# Designing a minibinder for a Streptomyces C40 family peptidase

The target is a C40 family peptidase from Streptomyces: TELGKKKTEVQSKLGAAQKLLNTLTAEEKAQLAEEEERATRASEREVLKATSTDTGSSAPVGSGSGRAGAAFAAAQSKIGTPYVYGATGPSSFDCSGLTSWAYSQAGVGIPRTSEAQTGAGTRISSMGDLQVGDLVFFFNDLHHVGLYAGNGQVLHAPRTGTVVRYESMSTIGGPFMFGVRV

The starting binder is a 65-residue minibinder: SSEEEEEEEEAFTEEEIQEMASEADEMMSIAERLMRRLKNDPERQRQLRAAKRSLQHIKRILRNL

A model of the two together, with the target as the first chain:
């Protein structure tokens, strides 16, 4: 029938578009995973240098603005700190607790919950436009947030049983939705 | 629930229309992001533009239901 034909056409076109986008996104994800492993090693080397010298901070490669850079540095200082649901630091964090604490160390208040943090600044739709320290949001319900660490990496408090750490944005287990520049 | 297998003449429900329109919008946003990232790849540009046109056509169909 006419309605049956339109229904089939819609479903077919959505399916074809989704298949193409999944393919291109998977290619992008594979490329970023390689770059992210390299960036993780570089970031770990940067942290080790900071802890072994007391001569001052090293600027992150491709550093963001002053407050984003300061927030990112604050979050870096907490690598290894345990995840605890509802925690806001300094001795334990959940995902949005880490980001809110980090920005508070830079002198900027952002909301406590990940969903509310989506309004903390300017939306960034493209991963290519992200800068170190930007908030990055994941999953369709926006329940997870971290700080962009460059090269497709996020610095975040992932979940119970883990610690504040770098992670590839491709391994988060849900889609990147957008970033926010505070 | 499982005993109704009448799929041939069923109109889309309002919830189905809304979901498909929302999916189409999300997919157009993803396509635009990929077009910016892949701007030096003419083949992918062609594919993504065609996908965007299909998604726009879907939204037009959905509005006329």
């Amino acid at each position: 029938t006419e309605l049956g034909k339109k229904k089939t056409e819609v479903q077919s076109k959505l399916g074809a578009a989704q298949k193409l986008l999944n393919t291109l996104t998977a290619e992008e994800k594979a490329q970023l995973a390689e770059e992210e492993e390299r960036a993780t090693r570089a970031s770990e080397r940067e942290v080790l240098k900071a802890t072994s010298t007391d001569t001052g901070s090293s600027a992150p490669v491709g550093s963001g603005s002053g407050r984003a850079g300061a927030a990112f540095a604050a979050a870096q200082s907490k690598i290894g700190t345990p995840y605890v649901y509802g925690a806001t630091g300094p001795s334990s964090f959940d995902c949005s607790g880490l980001t809110s604490w980090a920005y508070s160390q830079a002198g900027v208040g952002i909301p406590r919950t990940s969903e509310a943090q989506t309004g903390a600044g300017t939306r960034i739709s493209s991963m290519g436009d992200l800068q170190v320290g930007d908030l990055v949001f994941f999953f369709n319900d926006l329940h997870h947030v971290g700080l962009y660490a460059g090269n497709g990496q996020v610095l975040h408090a992932p979940r119970t049983g883990t610690v504040v750490r770098y992670e590839s944005m491709s391994t988060i287990g849900g889609p990147f939705m957008f970033g926010v520049r505070v | 629930s499982s005993e109704e297998e009448e799929e041939e003449e069923e109109a889309f429900t309002e919830e189905e229309i809304q979901e498909m329109a929302s999916e189409a919008d999300e997919m157009m946003s993803i396509a635009e992001r990929l077009m910016r990232r892949l701007k030096n790849d003419p083949e992918r540009q062609r594919q993504l533009r065609a996908a965007k046109r299909s998604l726009q056509h879907i939204k037009r169909i959905l509005r006329n239901l």

All structures and outcomes here come from a computational model and remain unverified by experiment.

## Along the target's N-terminal helix

Say we put E10V, E23Y, L48F and I61L into the starting binder, our first reference. Does predicted binding gain, lose or hold? It loses. In the reference, binder Leu48 rests on target Leu24 and binder Ile61 on target Val10, while the two glutamates only graze the target. The variant cannot be placed reliably, so the cause stays hidden.

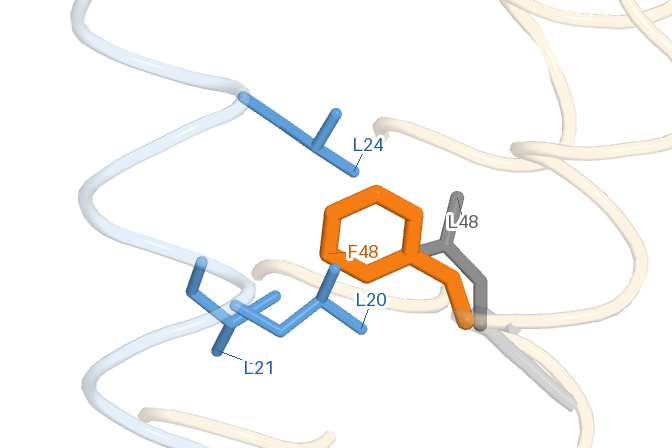
L48F near target Leu20, Leu21 and Leu24, overlaid on the earlier pose, with the old side chain gray, the new one orange and target residues blue. Here and below, any dashes link polar atoms that lie close in one sampled model; the text counts only contacts that most of the models share.

Could E9Y, R33S, L34I and L48Y cost the binder some of its grip? Yes, the predicted grip loosens. Serine cannot replace binder Arg33's salt bridge to target Glu28, and both binder leucines that meet target Leu24 change shape. Either might matter, but the pose is too uncertain to tell.

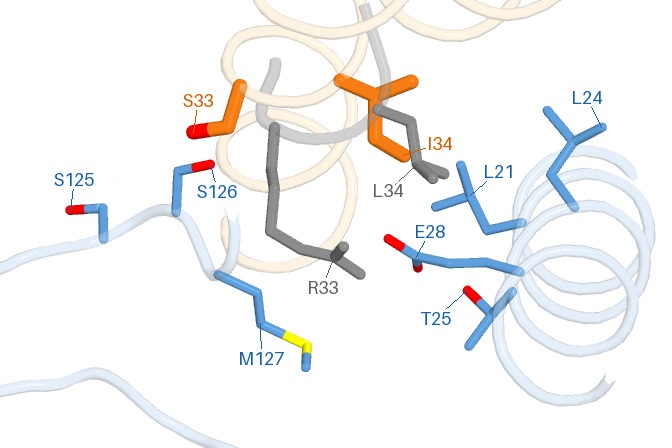
L34I and R33S overlaid on the earlier pose, near target Leu21, Leu24 and Glu28.

Can a variant with H57R and I58V out-bind the reference? Yes, the model predicts that it can. Binder His57's hydrogen bond to target Glu9 becomes a salt bridge from Arg57, which plausibly outweighs the like charge of nearby target Lys6. The smaller Val58 keeps isoleucine's contacts with target Val10, Lys13 and Leu14, and binder Leu62 now reaches Val10 too. Both mutations enter the reference.

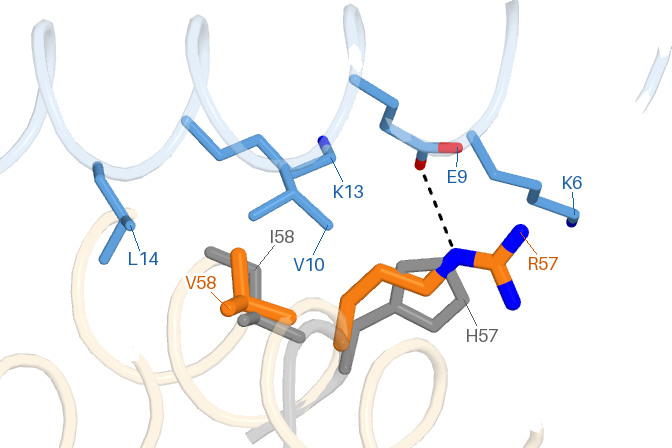
H57R and I58V beside target Glu9, Val10, Lys13 and Leu14, with the old binder overlaid on the new pose.

## The binder's second helix

What do Q18R, M20R, E26D and R37L do to affinity? Predicted affinity increases. Binder Leu37 trades arginine's salt bridge with target Glu35 for packing against target Gln31 and Leu32, a natural fit for a nonpolar side chain. Binder Asp26 reaches target Arg159, Arg20 keeps methionine's contact with target Leu14 but not Val10, and Arg18 brushes target Tyr85. The whole pose shifts, so credit is hard to assign. All four are carried forward.

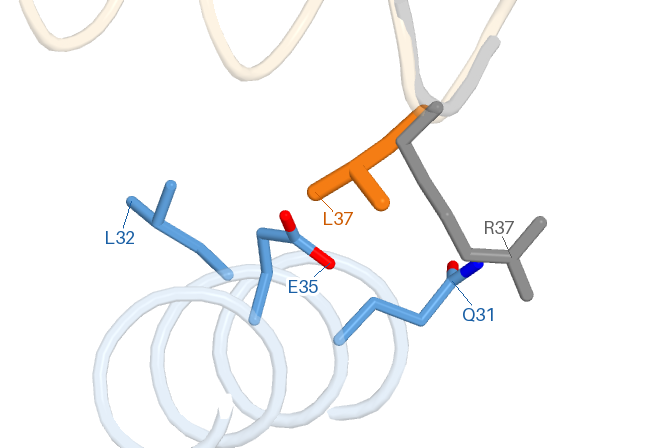
R37L beside target Gln31, Leu32 and Glu35, with the old binder overlaid on the new pose.

If we make S22R and M27R, do we lose affinity? No, the model predicts a large gain. Binder Ser22 has no lasting contact, whereas Arg22 lies against target Tyr85 and hydrogen-bonds to the backbone of target His143. Binder Arg27 retains methionine's packing on target Gln18 and Leu21, and adds hydrogen bonds to Gln18 and the backbone of target Leu14. Arginine probably suits both sites because its long stem packs while its tip donates hydrogen bonds. This variant becomes the reference.

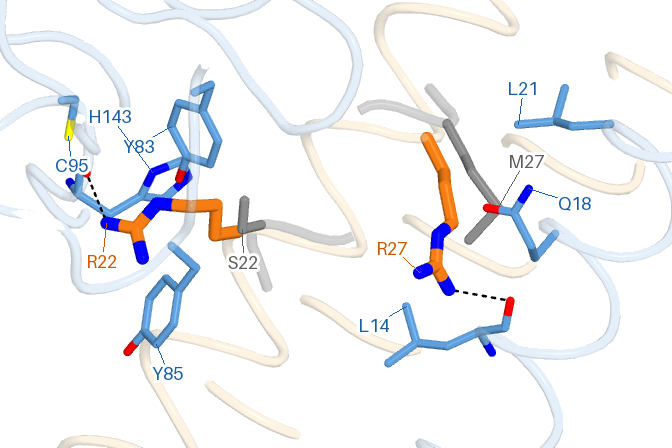
S22R and M27R among target Leu14, Gln18, Leu21, Tyr85 and His143.

Suppose we add E32Q and L34K: is that a gain, a loss or no real change? A large predicted loss, with no dependable pose. In the reference, binder Glu32 only skims target Gly173, while binder Leu34 sits against target Leu24. A charged lysine beside that nonpolar residue may be costly, though removing the glutamate's charge could also contribute.

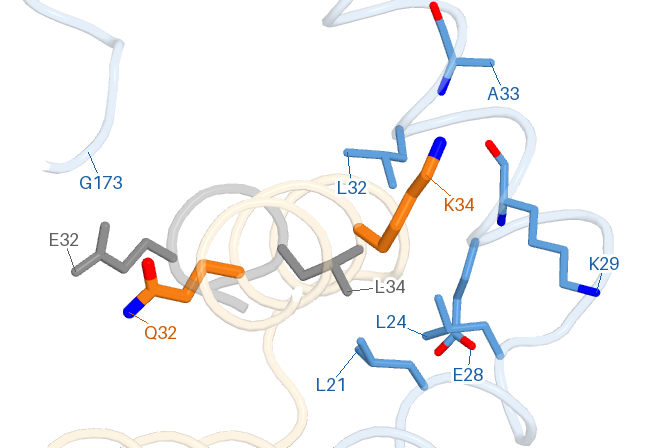
L34K and E32Q overlaid on the earlier pose, near target Leu24, Leu32 and Gly173.

Could R18H, A24W and D25Y weaken the binder's hold? No, the predicted hold tightens. Binder Asp25 lies near the like-charged target Asp141. Tyr25 removes that pairing, spreads over target Tyr83, Tyr85, His143 and Arg159, and hydrogen-bonds to target His144 and the backbone of Pro158. Binder Trp24 reaches target His143, which alanine does not, and His18 exchanges a salt bridge with target Glu115 for contact with Tyr85. Rings seem to suit these aromatic-rich loops, and the reference takes all three mutations.

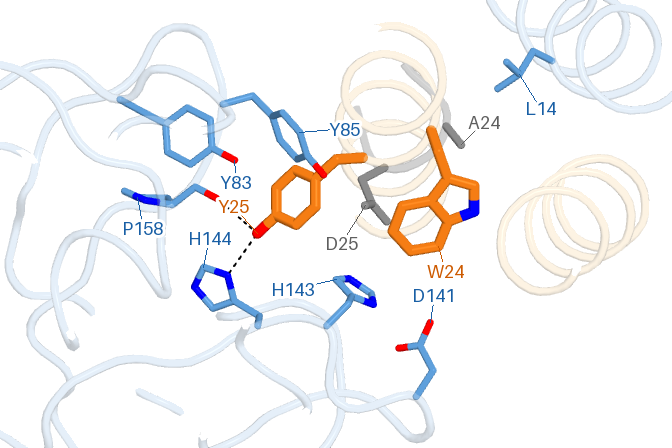
D25Y and A24W among target Tyr83, Tyr85, His143 and His144, with the old binder overlaid on the new pose.

Can A21V, L37M and R63Y together beat the reference? No, the variant is predicted to fall far short. Binder Met37 keeps leucine's partners, and Tyr63 gains contact with target Asn140 and Asp141. But binder Val21 meets target His143 instead of alanine's partner Tyr85, and binder Tyr25 loses target Tyr83, Tyr85 and His144. The branched valine may be too bulky to let the helix settle there.

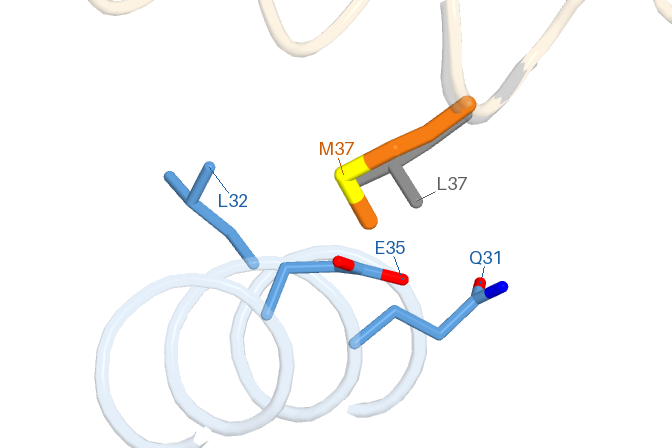
L37M beside target Gln31, Leu32 and Glu35, with the old binder overlaid on the new pose.

## The binder's third helix and its neighbors

How does affinity respond to L38Y, Q47V and I61V? It decreases in the model. Binder Tyr38 stays on target Glu28 and adds a hydrogen bond to Gln31, and Val47 still meets target Leu20. The shorter Val61 loses target Glu9. Elsewhere, binder Ile30 leaves target Leu21 and binder Arg33 loses its bonds to target Leu32 and Glu35, losses that may outweigh the new contacts.

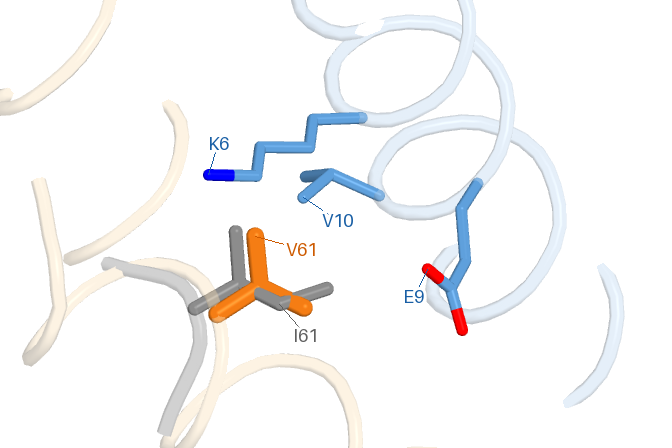
I61V beside target Lys6, Glu9 and Val10.

Do we give up affinity with E10I, R33Q, A51G and S54G? Yes, predicted affinity falls sharply, and the pose becomes uncertain. Glutamine cannot form binder Arg33's salt bridge with target Glu35, nor isoleucine the side-chain hydrogen bond from binder Glu10 to target Thr1. The glycines remove side chains facing target Ala17 and Lys13 and may also destabilize the binder's helix.

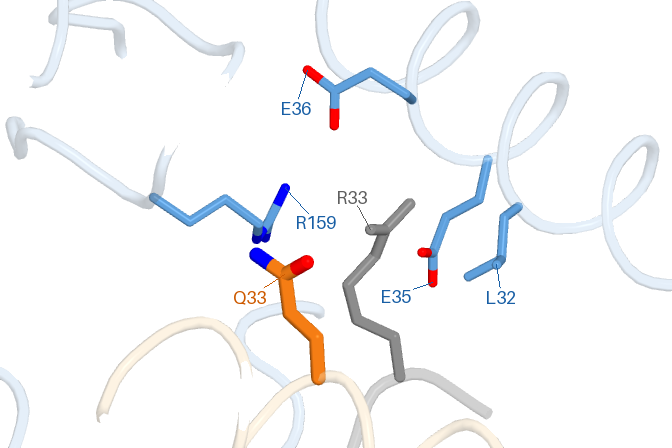
R33Q overlaid on the earlier pose, near target Leu32, Glu35 and Arg159.

Say we introduce D26L, L55W and V58M. Does binding improve, suffer or stay put? It is predicted to suffer badly, with no trustworthy pose. Leucine cannot make binder Asp26's hydrogen bond to target Thr160. Binder Leu55 faces target Ala17, and Val58 fits among target Val10, Lys13 and Leu14, so larger side chains might push the helices apart.

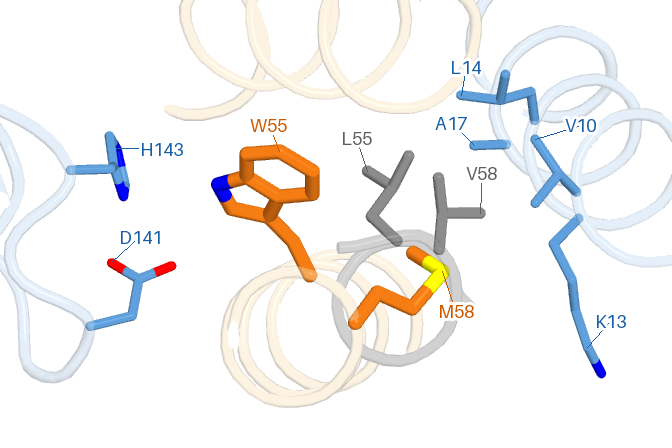
V58M and L55W overlaid on the earlier pose, near target Val10, Lys13, Leu14 and Ala17.

Could R20K, Q47M and I61L cost the binder some grip? Yes, the predicted grip loosens greatly. Binder Lys20 and Met47 keep their predecessors' partners, and Leu61 loses only target Lys6. Farther away, binder Arg33 again loses its bonds to target Leu32 and Glu35. These modest changes do not readily explain so large a drop.

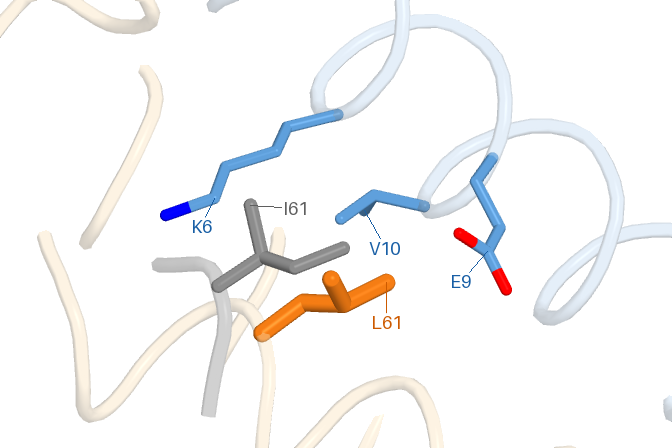
I61L beside target Lys6, Glu9 and Val10.

## The target's loops and the helix beside them

Can a variant carrying R20Y, Y25D and S54G out-bind the reference? No, the prediction is roughly a tie, and the reference stays. Binder Tyr20 keeps target Val10 and Leu14 and adds a hydrogen bond to Gln11, while Gly54 only brushes target Lys13. Binder Asp25 has fewer partners than tyrosine but still meets target Tyr83 and Tyr85, hydrogen-bonding to the former. Gains may offset losses, but in this combination neither Tyr25 nor Ser54 is essential.

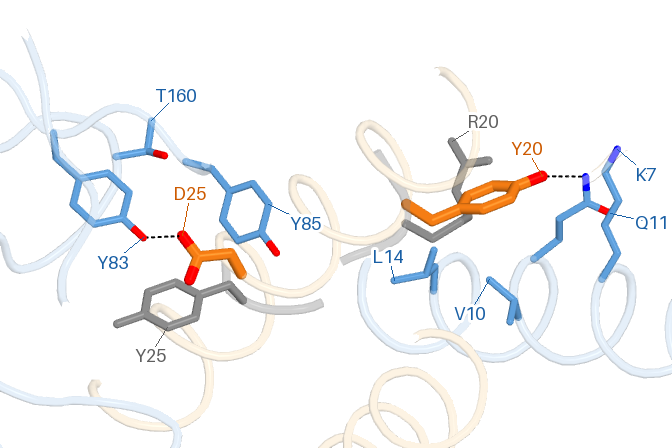
Y25D and R20Y with target Val10, Gln11, Leu14, Tyr83 and Tyr85.

What is the effect of R22A, D26M, I30L and L55A? Predicted affinity drops steeply. Alanines shorten the binder side chains that meet target Tyr85 and Ala17, methionine forfeits Asp26's hydrogen bond to target Thr160, and Leu30 reshapes the residue facing target Leu21. With no reliable pose, these costs cannot be separated.

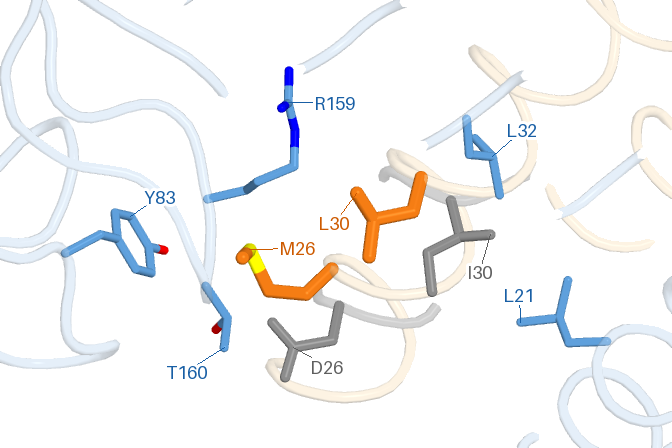
I30L and D26M overlaid on the earlier pose, near target Leu21, Arg159 and Thr160.

If we make F12W, E16W, R63L and L65V, do we lose affinity? Yes, a great deal, according to the model. Binder Trp12 picks up target Leu3 but loses Val10, and Trp16 replaces a salt bridge to target Lys7 with packing. Binder Leu63 meets target Asn140 and Leu142, while Val65 has no lasting contact. The pose shifts, and binder Ala21, Trp24 and Tyr25 lose target Tyr85, His143 and Tyr83, respectively. Added bulk may be unseating the helix from the loops.

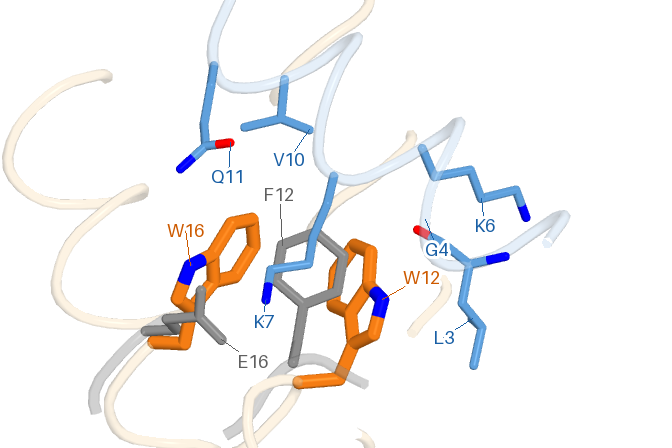
F12W and E16W near target Leu3, Lys7, Val10 and Gln11, with the old binder overlaid on the new pose.

Suppose we engineer in W24A and E32R. Gain, loss or little change? A large loss is predicted. Binder Ala24 cannot reach target His143. Binder Glu32, which in this reference touches target Phe139 and hydrogen-bonds to His143, becomes an arginine that just grazes target Gly173. Binder Tyr25 also leaves target Tyr83 and Tyr85, suggesting that the two contacts with His143 help position the helix.

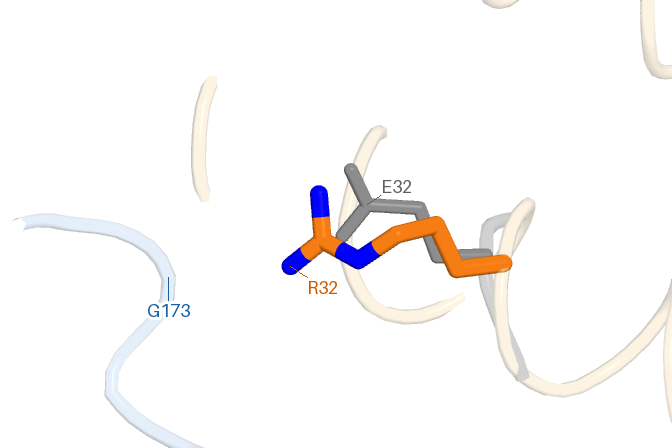
E32R near target Gly173, with the old binder overlaid on the new pose.

Could S2N, A21T, Y25D and E32R loosen the grip? Yes, the predicted grip is much weaker. Binder position 2 stays out of contact. Thr21, branched like valine, also moves from target Tyr85 to His143, and binder Arg32 trades target Phe139 and His143 for a hydrogen bond to the Gly173 backbone. Binder Asp25 now reaches neither target tyrosine, so its tolerance apparently depends on the accompanying mutations.

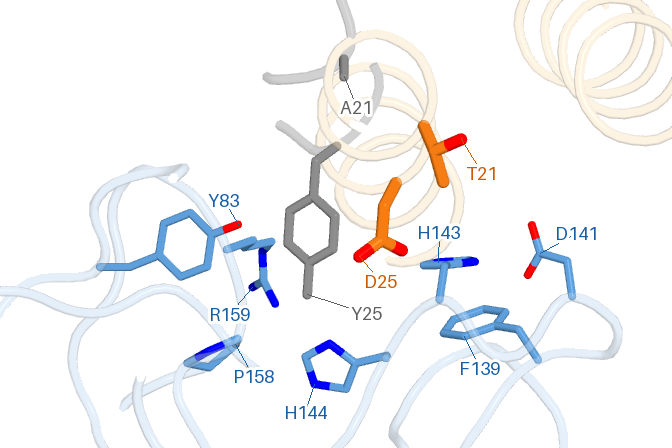
Y25D and A21T near target Tyr83, Phe139, His143 and Pro158.

## What this target wants

The best design is the reference established by R18H, A24W and D25Y, and it is predicted to bind far better than the start: SSEEEEEEEEAFTEEEIHERAREWYDRMSIAERLMRLLKNDPERQRQLRAAKRSLQRVKRILRNL

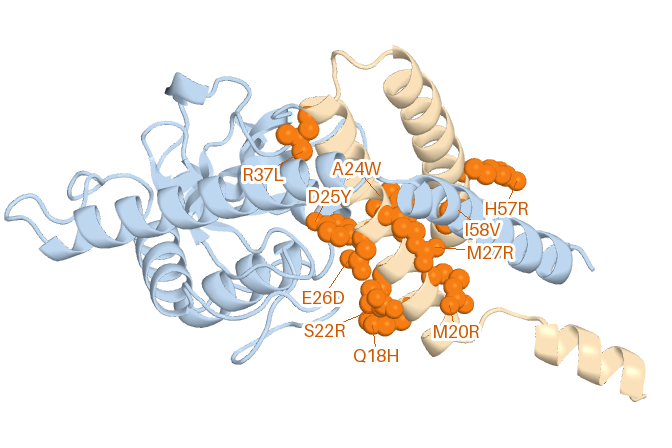
The final complex, with the target pale blue, the binder pale orange and side chains that differ from the start as orange spheres.

Along the target's N-terminal helix, the predictions favor nonpolar packing from binder Phe12, Ile30, Leu34, Leu48, Leu55, Val58 and Ile61, continued by Leu37 against target Leu32. They favor arginine where it can both pack and bond: binder position 27 at target Gln18, 33 at Glu35 and 57 at Glu9.

At the target's loops, the favored arrangement places binder His18, a small Ala21 and Arg22 against target Tyr85, with binder Trp24 and Glu32 on target His143 and binder Asp26 bonded to target Thr160. Tyrosine at binder position 25 spans the site, though aspartate ties in one combination that preserves contact with target Tyr83 and Tyr85.

The predictions disfavor branched side chains at binder position 21, replacing Glu32 or Arg33, nonpolar residues at 26, lysine at 34 and extra bulk at 12, 16, 48 or 55. Every variant combines mutations, so each preference is an inference. A recurring warning sign is a binder slipping off target Tyr83 and Tyr85, even as it gains contacts elsewhere.